# A nanobody against an ANR family regulator, change by change

A tryptophan stands on one of the helices of our target, an ANR family transcriptional regulator from *Cedecea neteri*. Its broad indole ring has both greasy and charged neighbours, so the site offers a binder several kinds of chemistry in a small space. Our binder is a nanobody (VHH) of 121 residues.

The target sequence, possibly one domain of the protein: MAKIVEHAARNNFGQYAVGAGRAEREGQWLKAALLWRNAHASARDGACREWAEIRIAFCEKAKSRGWRGSHECQGV

The starting nanobody: DVQLQESGGGSVQAGGSLTLSCTASGLTSSYNGMGWYRQAPGKERELIATITNGGIPGYKDSVQGRFIITRDNTGDNTKSTVTLQMNRLKPEDTAVYYCNTLDLLSGSPTWGQGTRVTVSS

Structure prediction before any mutation:
């Protein structure tokens, strides 16, 4: 947690968003949502914030429904 | 640099359907996906649909269930075609529609030219 925040703070929105996208593809919805929330806080304009908002909503919905894309394994 | 071209706009009666296309070229691994925005006269531009490089969509509530974003994932990582199927159109959907990639490393998006959609009652 703290390590991710420290490194991503040096890299801004893009680095959080890349990490969040990877987490989404791996079905790690809580991790993806947290990374998108950090991206949201780092966004420099409204378009990037809106992108993060939509992704946060999707990821939290996917987590609450238990959706994983594969049988509890990473690497979908 | 990334080049974006929207197409498919036009006029349609309420209740109708329209399909927008966006071709993007010059893509790099720094982009995490594509999105559709719209701007109605006198209003701020709003993001209404996203699709990740893995093909996972997301929608604003105002279009959820009526609009469908899809992405052509065939082969060439430097090019992509994204579509927005718009169903059950309403007059409030009247806007200029823009597609965009997100340059995730810079944090600033680049914009396409837009395509006008007019929905008459």
């Amino acid at each position: 947690m703290a390590k991710i925040v420290e490194h991503a703070a040096r890299n801004n929105f893009g680095q959080y968003a890349v990490g969040a996208g990877r987490a989404e593809r791996e079905g790690q919805w809580l991790k993806a949502a947290l990374l998108w929330r950090n991206a949201h806080a780092s966004a420099r304009d409204g378009a990037c914030r809106e992108w993060a908002e939509i992704r946060i909503a999707f990821c939290e919905k996917a987590k609450s429904r238990g959706w994983r894309g594969s049988h509890e394994c990473q690497g979908v | 640099d990334v080049q974006l071209q929207e197409s498919g706009g036009g006029s349609v009666q309420a209740g109708g359907s329209l399909t927008l296309s966006c071709t993007a070229s010059g893509l790099t691994s720094s982009y995490n996906g594509m999105g559709w925005y719209r701007q109605a006269p006198g209003k701020e531009r709003e993001l209404i649909a996203t699709i990740t490089n893995g093909g996972i969509p997301g929608y604003k509530d105002s279009v959820q269930g009526r609009f469908i974003i899809t992405r052509d994932n065939t082969g060439d990582n430097t090019k992509s075609t994204v579509t927005l199927q718009m169903n059950r159109l309403k007059p409030e959907d009247t806007a200029v529609y823009y597609c965009n990639t997100l340059d995730l490393l810079s944090g600033s998006p680049t914009w396409g030219q837009g395509t006008r959609v007019t929905v008459s009652s």

Numbering runs sequentially along each chain and follows no antibody scheme. The tryptophan is target W51, in a helical stretch with A47, C48, E50, I54 and R55, just beyond the loop residue D45. Target F13, G14, A17 and V18 lie on an earlier helix.

All the structures and outcomes here come from computation, and none has been measured at the bench. Each round alters the template, meaning the best design so far, and is judged against it. We begin with a nanobody that the modelling cannot place on the target with any confidence.

## CDR2 and its neighbours

Round 1 makes G58S in CDR2, and predicted binding goes down. Serine adds a small polar side chain and restricts a backbone that glycine leaves free. Neither version has a dependable position on the target, so I cannot tie the loss to any contact.

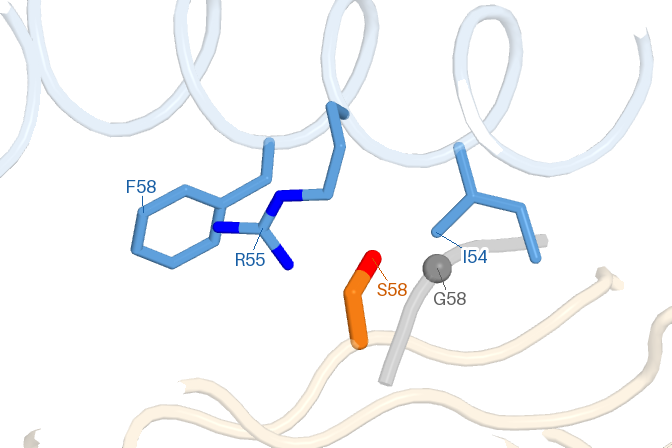
G58S near target I54, R55 and F58, with the old side chain in gray, the new one in orange and target residues in blue. Each close-up shows one of several predicted models, with close polar atoms joined by dashes; the text goes by what most predictions agree on, which may be fewer bonds.

As a result of G33K in round 2, computed affinity decreases. This puts a long, positively charged side chain into CDR1 where there was none. It may be hard to accommodate, but the placement remains too uncertain to say.

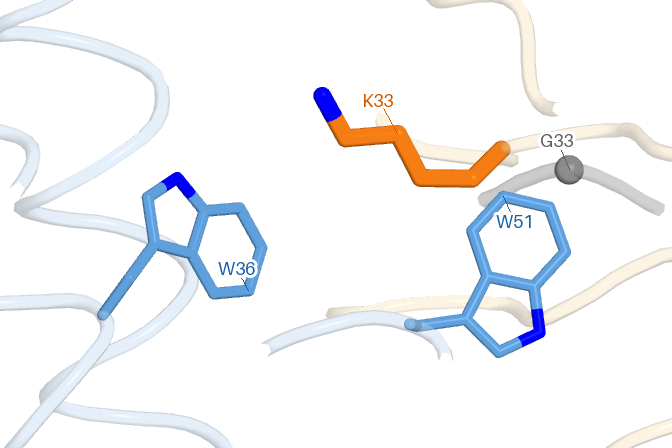
G33K with target W36 and W51.

When T50L is applied in round 3, the hold on the target should weaken. This CDR2 position gives up a hydroxyl for a larger, purely aliphatic group, and the nanobody still finds no reliable way to dock.

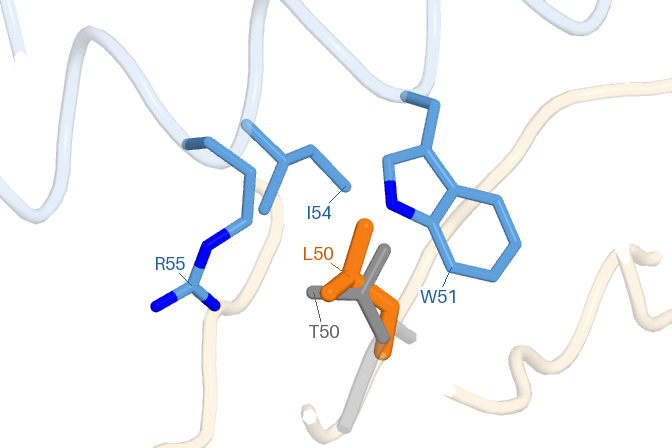
T50L with target W51, I54 and R55.

Round 4 tries G58F+L105Q, and modelled engagement of the target wanes. CDR2 gains an aromatic ring while CDR3 trades a leucine for a polar amide. With two changes and no trustworthy complex, I cannot assign the loss to either.

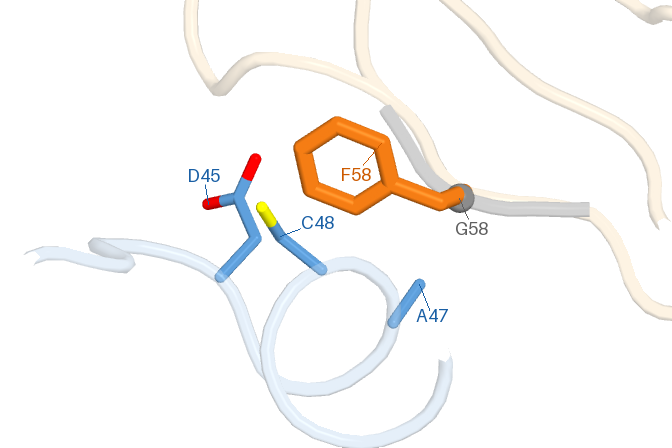
G58F with target D45, A47 and C48, the old binder superposed on the new pose.

## CDR3 and the loops beside it

As for L104I in round 5, the variant is predicted to bind much as the template does. The original CDR3 leucine has no assignable partner, whereas the isoleucine rests against target V18. That is a natural pairing of aliphatic groups, but it brings no advantage and we keep leucine.

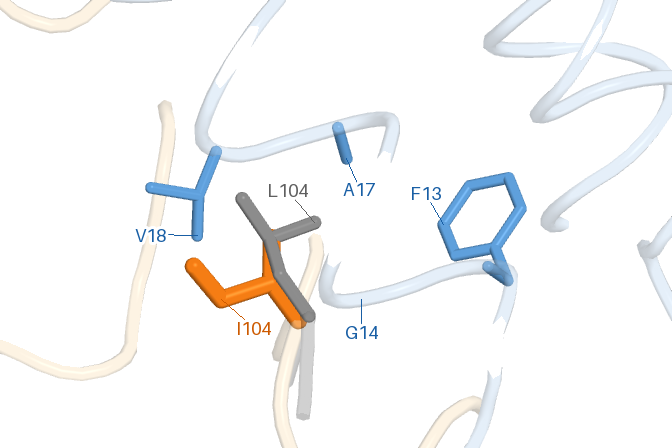
L104I with target F13, G14, A17 and V18.

With S106Y+G107N included in round 6, the binder is expected to track the template closely. Both new CDR3 side chains could form hydrogen bonds, yet neither keeps a consistent contact with the target. The pair is not carried forward.

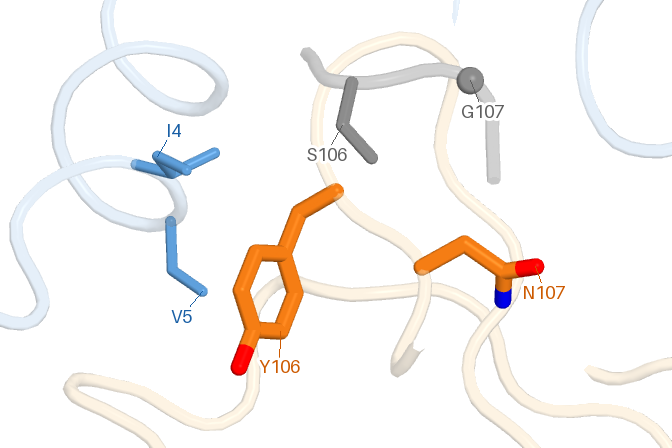
S106Y+G107N with target I4 and V5, the old binder superposed on the new pose.

Round 7 brings G35I+G58L, and predicted binding drops. Glycines in CDR1 and CDR2 both give way to bulky hydrophobic residues, and the docking stays unresolved. Every variant that replaces binder G58 has now lost ground, although only serine was tried alone.

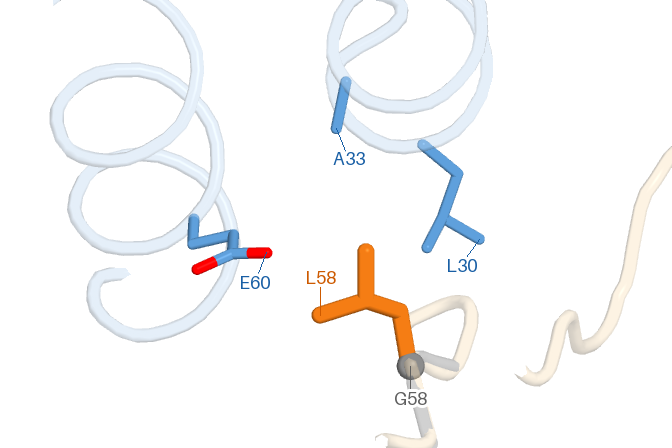
G58L with target L30, A33 and E60, the old binder superposed on the new pose.

After L104V in round 8, computed affinity holds. The shorter valine lies against the ring of target F13. Like isoleucine, it finds a nonpolar partner on the earlier helix, which suggests that this position tolerates several aliphatic shapes. The template is unchanged.

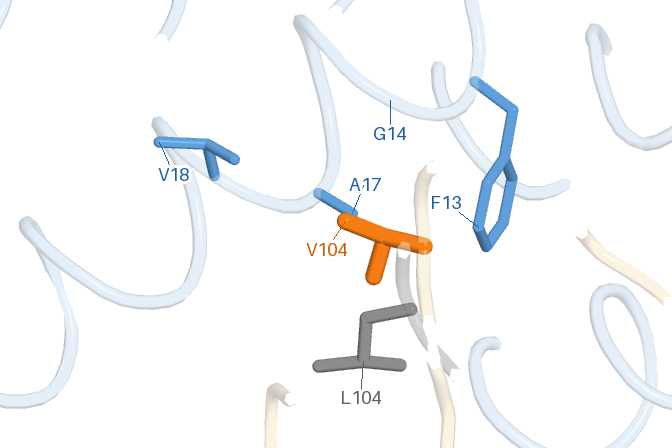
L104V with target F13, G14, A17 and V18.

When G35L+T50L is applied in round 9, binding should weaken. The added leucines in CDR1 and CDR2 leave the orientation as uncertain as before. T50L is already unfavourable alone, so we learn little about position 35, except that leucine there does not rescue it.

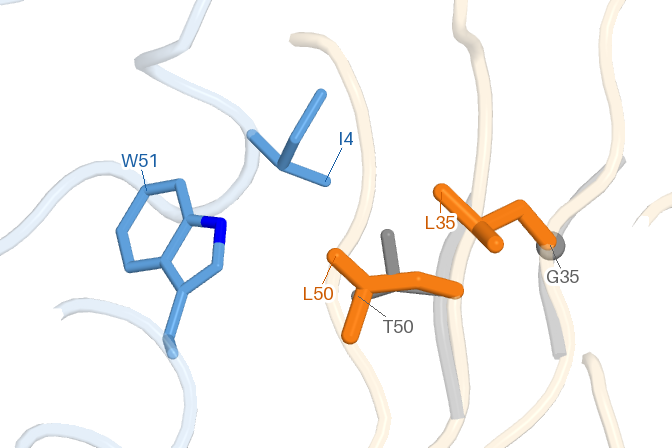
G35L+T50L with target I4 and W51, the old binder superposed on the new pose.

In round 10, modelled engagement by the S106P variant falls off. Proline removes a backbone NH and limits the shapes CDR3 can take. That could be the cost, though there is no credible complex in which to check it.

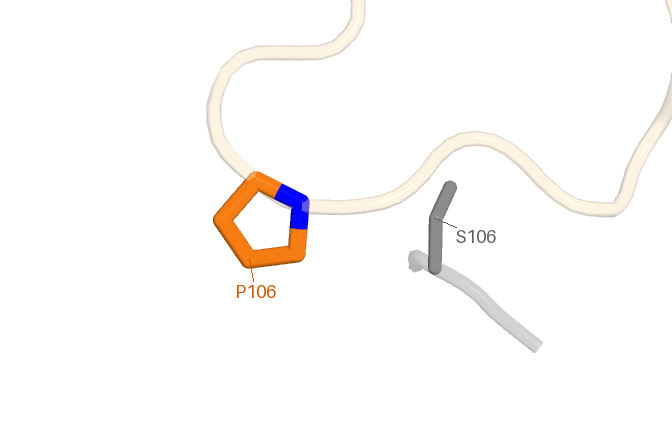
S106P, with no target residue near enough to be drawn.

Turning to L104K in round 11, the variant is predicted to bind more loosely. Isoleucine and valine here reach target V18 and F13 respectively, but the lysine variant cannot be placed reliably. I infer that a charged tip is a poor match for that nonpolar patch.

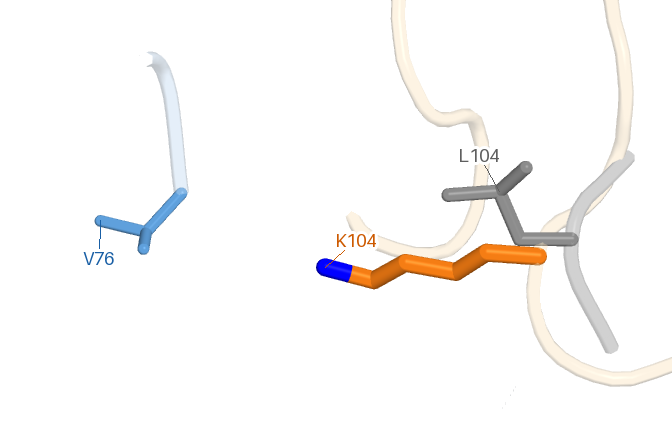
L104K with target V76, the old binder superposed on the new pose.

With G33A in round 12, the binder is expected to stay level with the template. A methyl group is evidently easier to accept at this CDR1 position than lysine, perhaps because it is small and uncharged. It does nothing to settle the docking, and glycine stays.

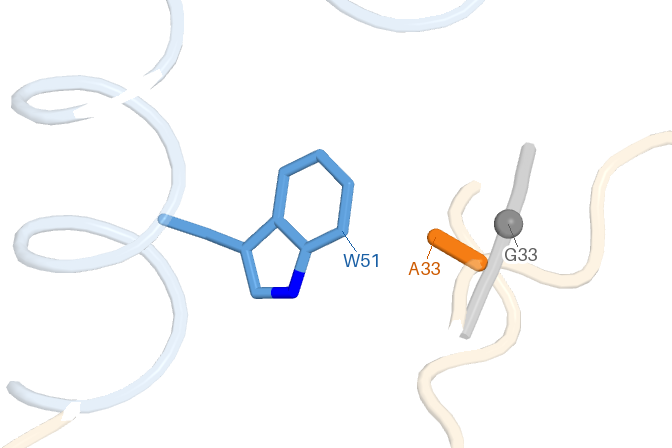
G33A with target W51.

Round 13 makes S106R, and predicted binding goes up by a large margin. The complex now has a defined arrangement, yet the arginine itself holds no lasting contact with the target, so the contacts do not explain the gain. An indirect effect on the shape or electrostatics of CDR3 is possible, but that is conjecture. S106R joins the template.

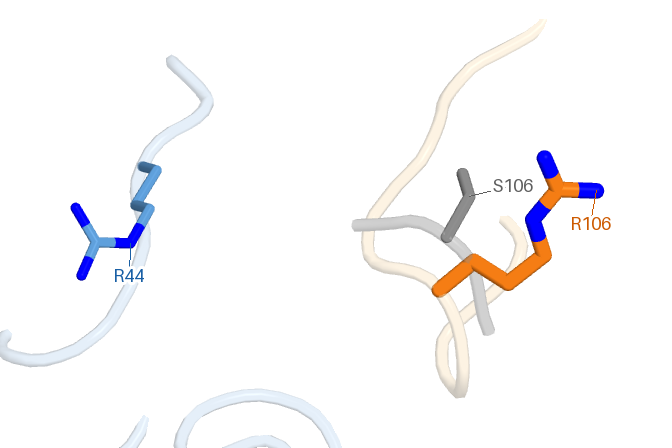
S106R with target R44.

## Around the target's W51 helix

As a result of N100W in round 14, computed affinity decreases. The asparagine in CDR3 has no regular partner, and the tryptophan does reach target W51. Elsewhere, however, binder L47 in the framework loses its backbone hydrogen bond to target E50. The large ring may disturb the seating of the nanobody by more than its new contact repays, and we keep asparagine.

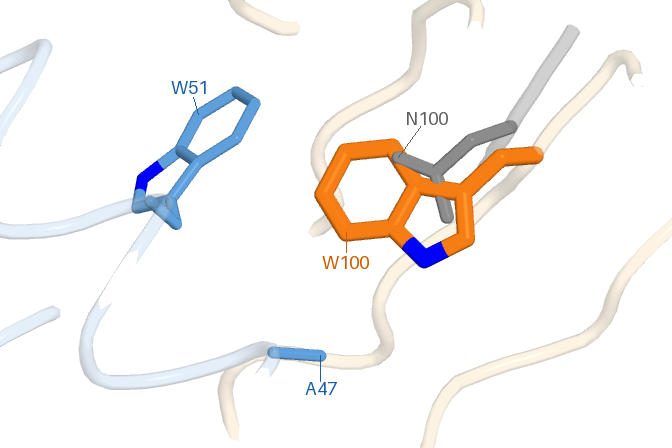
N100W with target A47 and W51.

When T50W is applied in round 15, the hold on the target should strengthen. The threonine lies against target W51 and I54 and donates or accepts a hydrogen bond with R55. With tryptophan the nanobody shifts: the new ring rests on I54, and binder T52 picks up target W51. The R55 bond goes, as do binder L47's backbone bond to E50 and its packing against E50 and I54.

The gain therefore comes despite several lost contacts, and I suspect the broad ring supports a better overall fit on this helix. The L47 backbone bond disappears here as it does in round 14, so its loss alone cannot decide an outcome. T50W is carried forward.

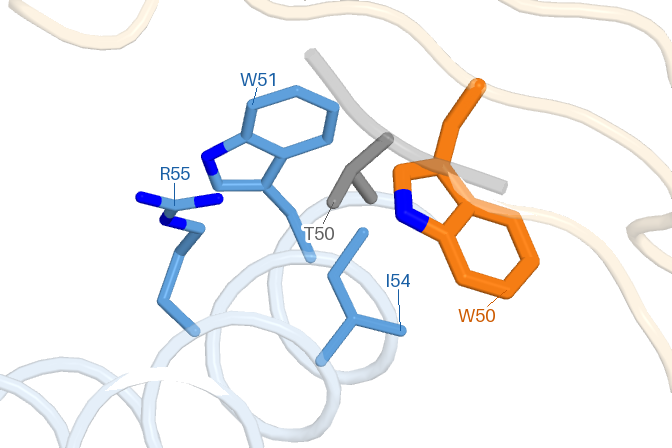
T50W with target W51, I54 and R55.

## The target's loops and the rim of the site

Round 16 combines I56D+P109S, and modelled engagement intensifies. In CDR2, the isoleucine only grazes target F58 and E72, and the aspartate only grazes C73. In CDR3, the proline simply rests against target D45, while the serine hydrogen bonds to it through both backbone and side chain. Binder L47 also regains its contact with target I54.

Serine suits a carboxylate, since it offers a hydroxyl and the backbone NH that proline lacks. That is the more obvious explanation, but neither change is tested alone, so the credit belongs to the pair. Both enter the template.

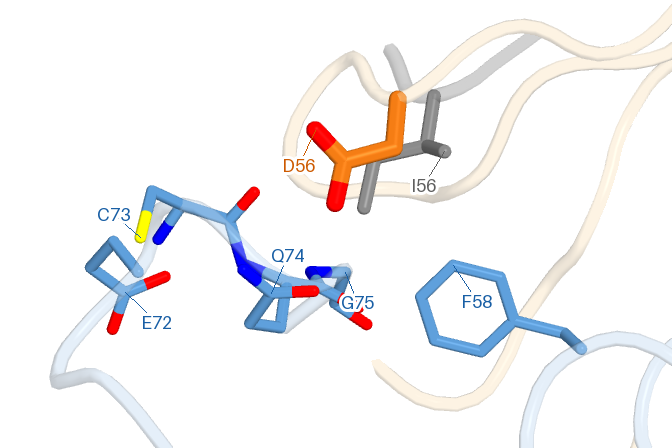
I56D with target F58, E72, C73, Q74 and G75.

As for L102K+G107L in round 17, the variant is predicted to bind far more loosely. In the template, binder L102 nestles against target A47, C48 and W51, while G107 just brushes F13, D45 and C48. After the two CDR3 changes, the nanobody no longer docks convincingly. Lysine would bring a charge into a nonpolar contact, and leucine could crowd the space left by glycine. Either or both may be responsible.

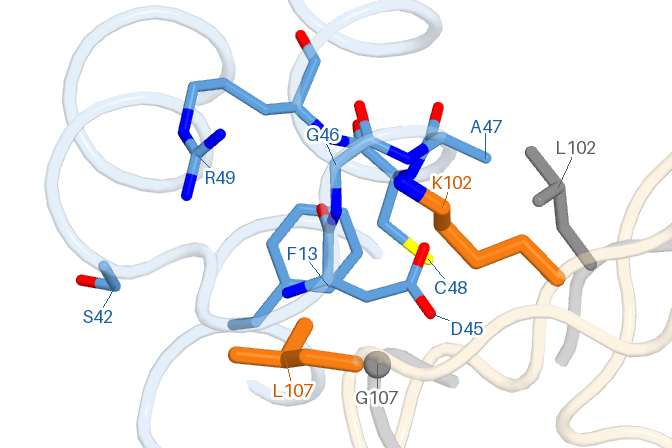
L102K+G107L with target F13, S42, D45, G46, A47, C48 and R49, the variant superposed on the earlier design's pose.

## The helical face from A47 to R55

With N100L in round 18, the binder is expected to perform about as well as the template. Asparagine and leucine each make only a glancing contact with target A47. They are similar in size, so, given the tryptophan result, bulk may matter more here than polarity. Asparagine remains.

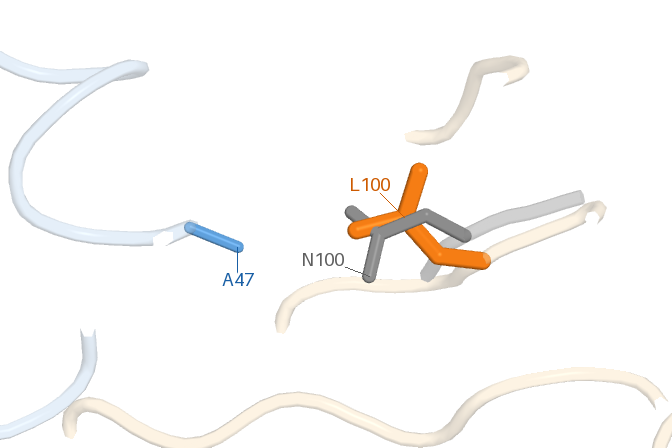
N100L with target A47.

Round 19 makes W50L, and predicted binding goes down sharply. By now the template's W50 lies against both target W51 and I54, and leucine touches the same two residues. The nanobody shifts, however: framework Y37 loses its packing on target E50, and binder L105 gains a backbone hydrogen bond to target N11.

Touching the same partners is evidently not enough. Leucine falls short of threonine in round 3 and of tryptophan here, so hydrophobicity alone cannot be what this position needs. It has neither threonine's hydroxyl nor the flat breadth of an indole, and the indole may be what holds the later designs in their orientation.

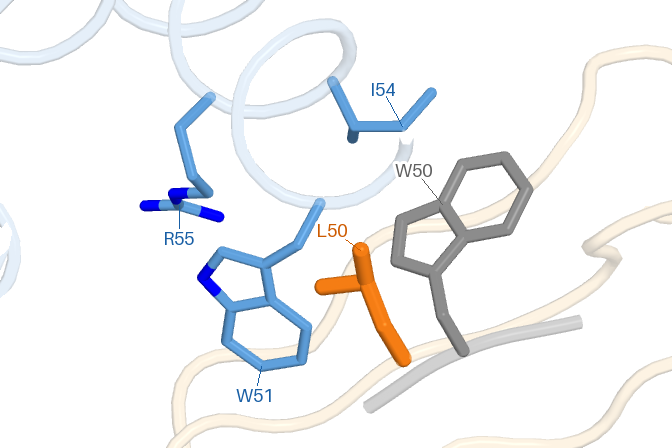
W50L with target W51, I54 and R55.

## The assembled interface

The best design overall is the template from round 16, carrying T50W+I56D+S106R+P109S. It is predicted to bind far better than the starting nanobody, and its interface is modelled with confidence.

Its sequence: DVQLQESGGGSVQAGGSLTLSCTASGLTSSYNGMGWYRQAPGKERELIAWITNGGDPGYKDSVQGRFIITRDNTGDNTKSTVTLQMNRLKPEDTAVYYCNTLDLLRGSSTWGQGTRVTVSS

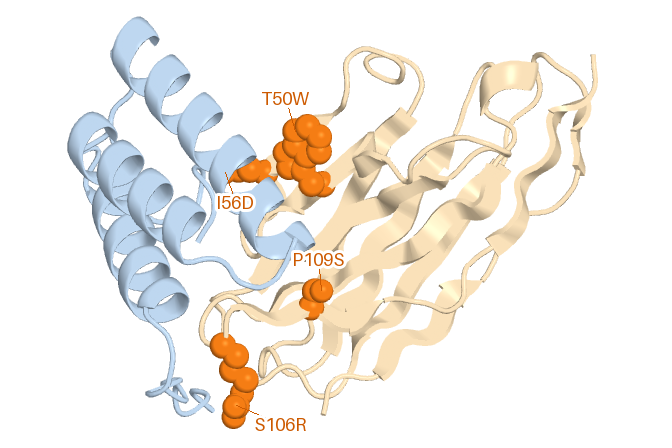
The whole final complex, with the target in pale blue, the binder in pale orange and the side chains that differ from the start as orange spheres.

## What this target wants from a binder

The predictions favour a largely nonpolar collar around target W51, formed by binder W50, T52, L102 and L104. Position 50 does best with tryptophan, which also covers target I54. Leucine at 102 fits against target A47, C48 and W51, and is worth keeping, although it is only replaced as part of a pair. Position 104 bridges target W51 and F13 and seems to need an aliphatic side chain, with isoleucine and valine matching leucine in the starting background.

Around that core, binder Y31 rests on target V18, and the framework contributes too: L47 packs against target E50 and I54, and Y37 both packs against E50 and hydrogen bonds to it. The target's acidic groups are thus met by hydrogen bond donors, Y37 at E50 and S109 at D45, with S109 supported only in combination with binder D56. Arginine at binder position 106 is strongly favoured even though no direct contact accounts for it.

The predictions argue against lysine at binder positions 33 and 104, leucine at 50, tryptophan at 100, proline at 106 and the L102K+G107L pair. They also give no reason to replace binder G35 or G58, though that evidence comes from poorly placed designs and mostly from paired changes. What they favour is a side chain whose shape suits the seating of the whole nanobody, which counts for more here than simply adding a contact.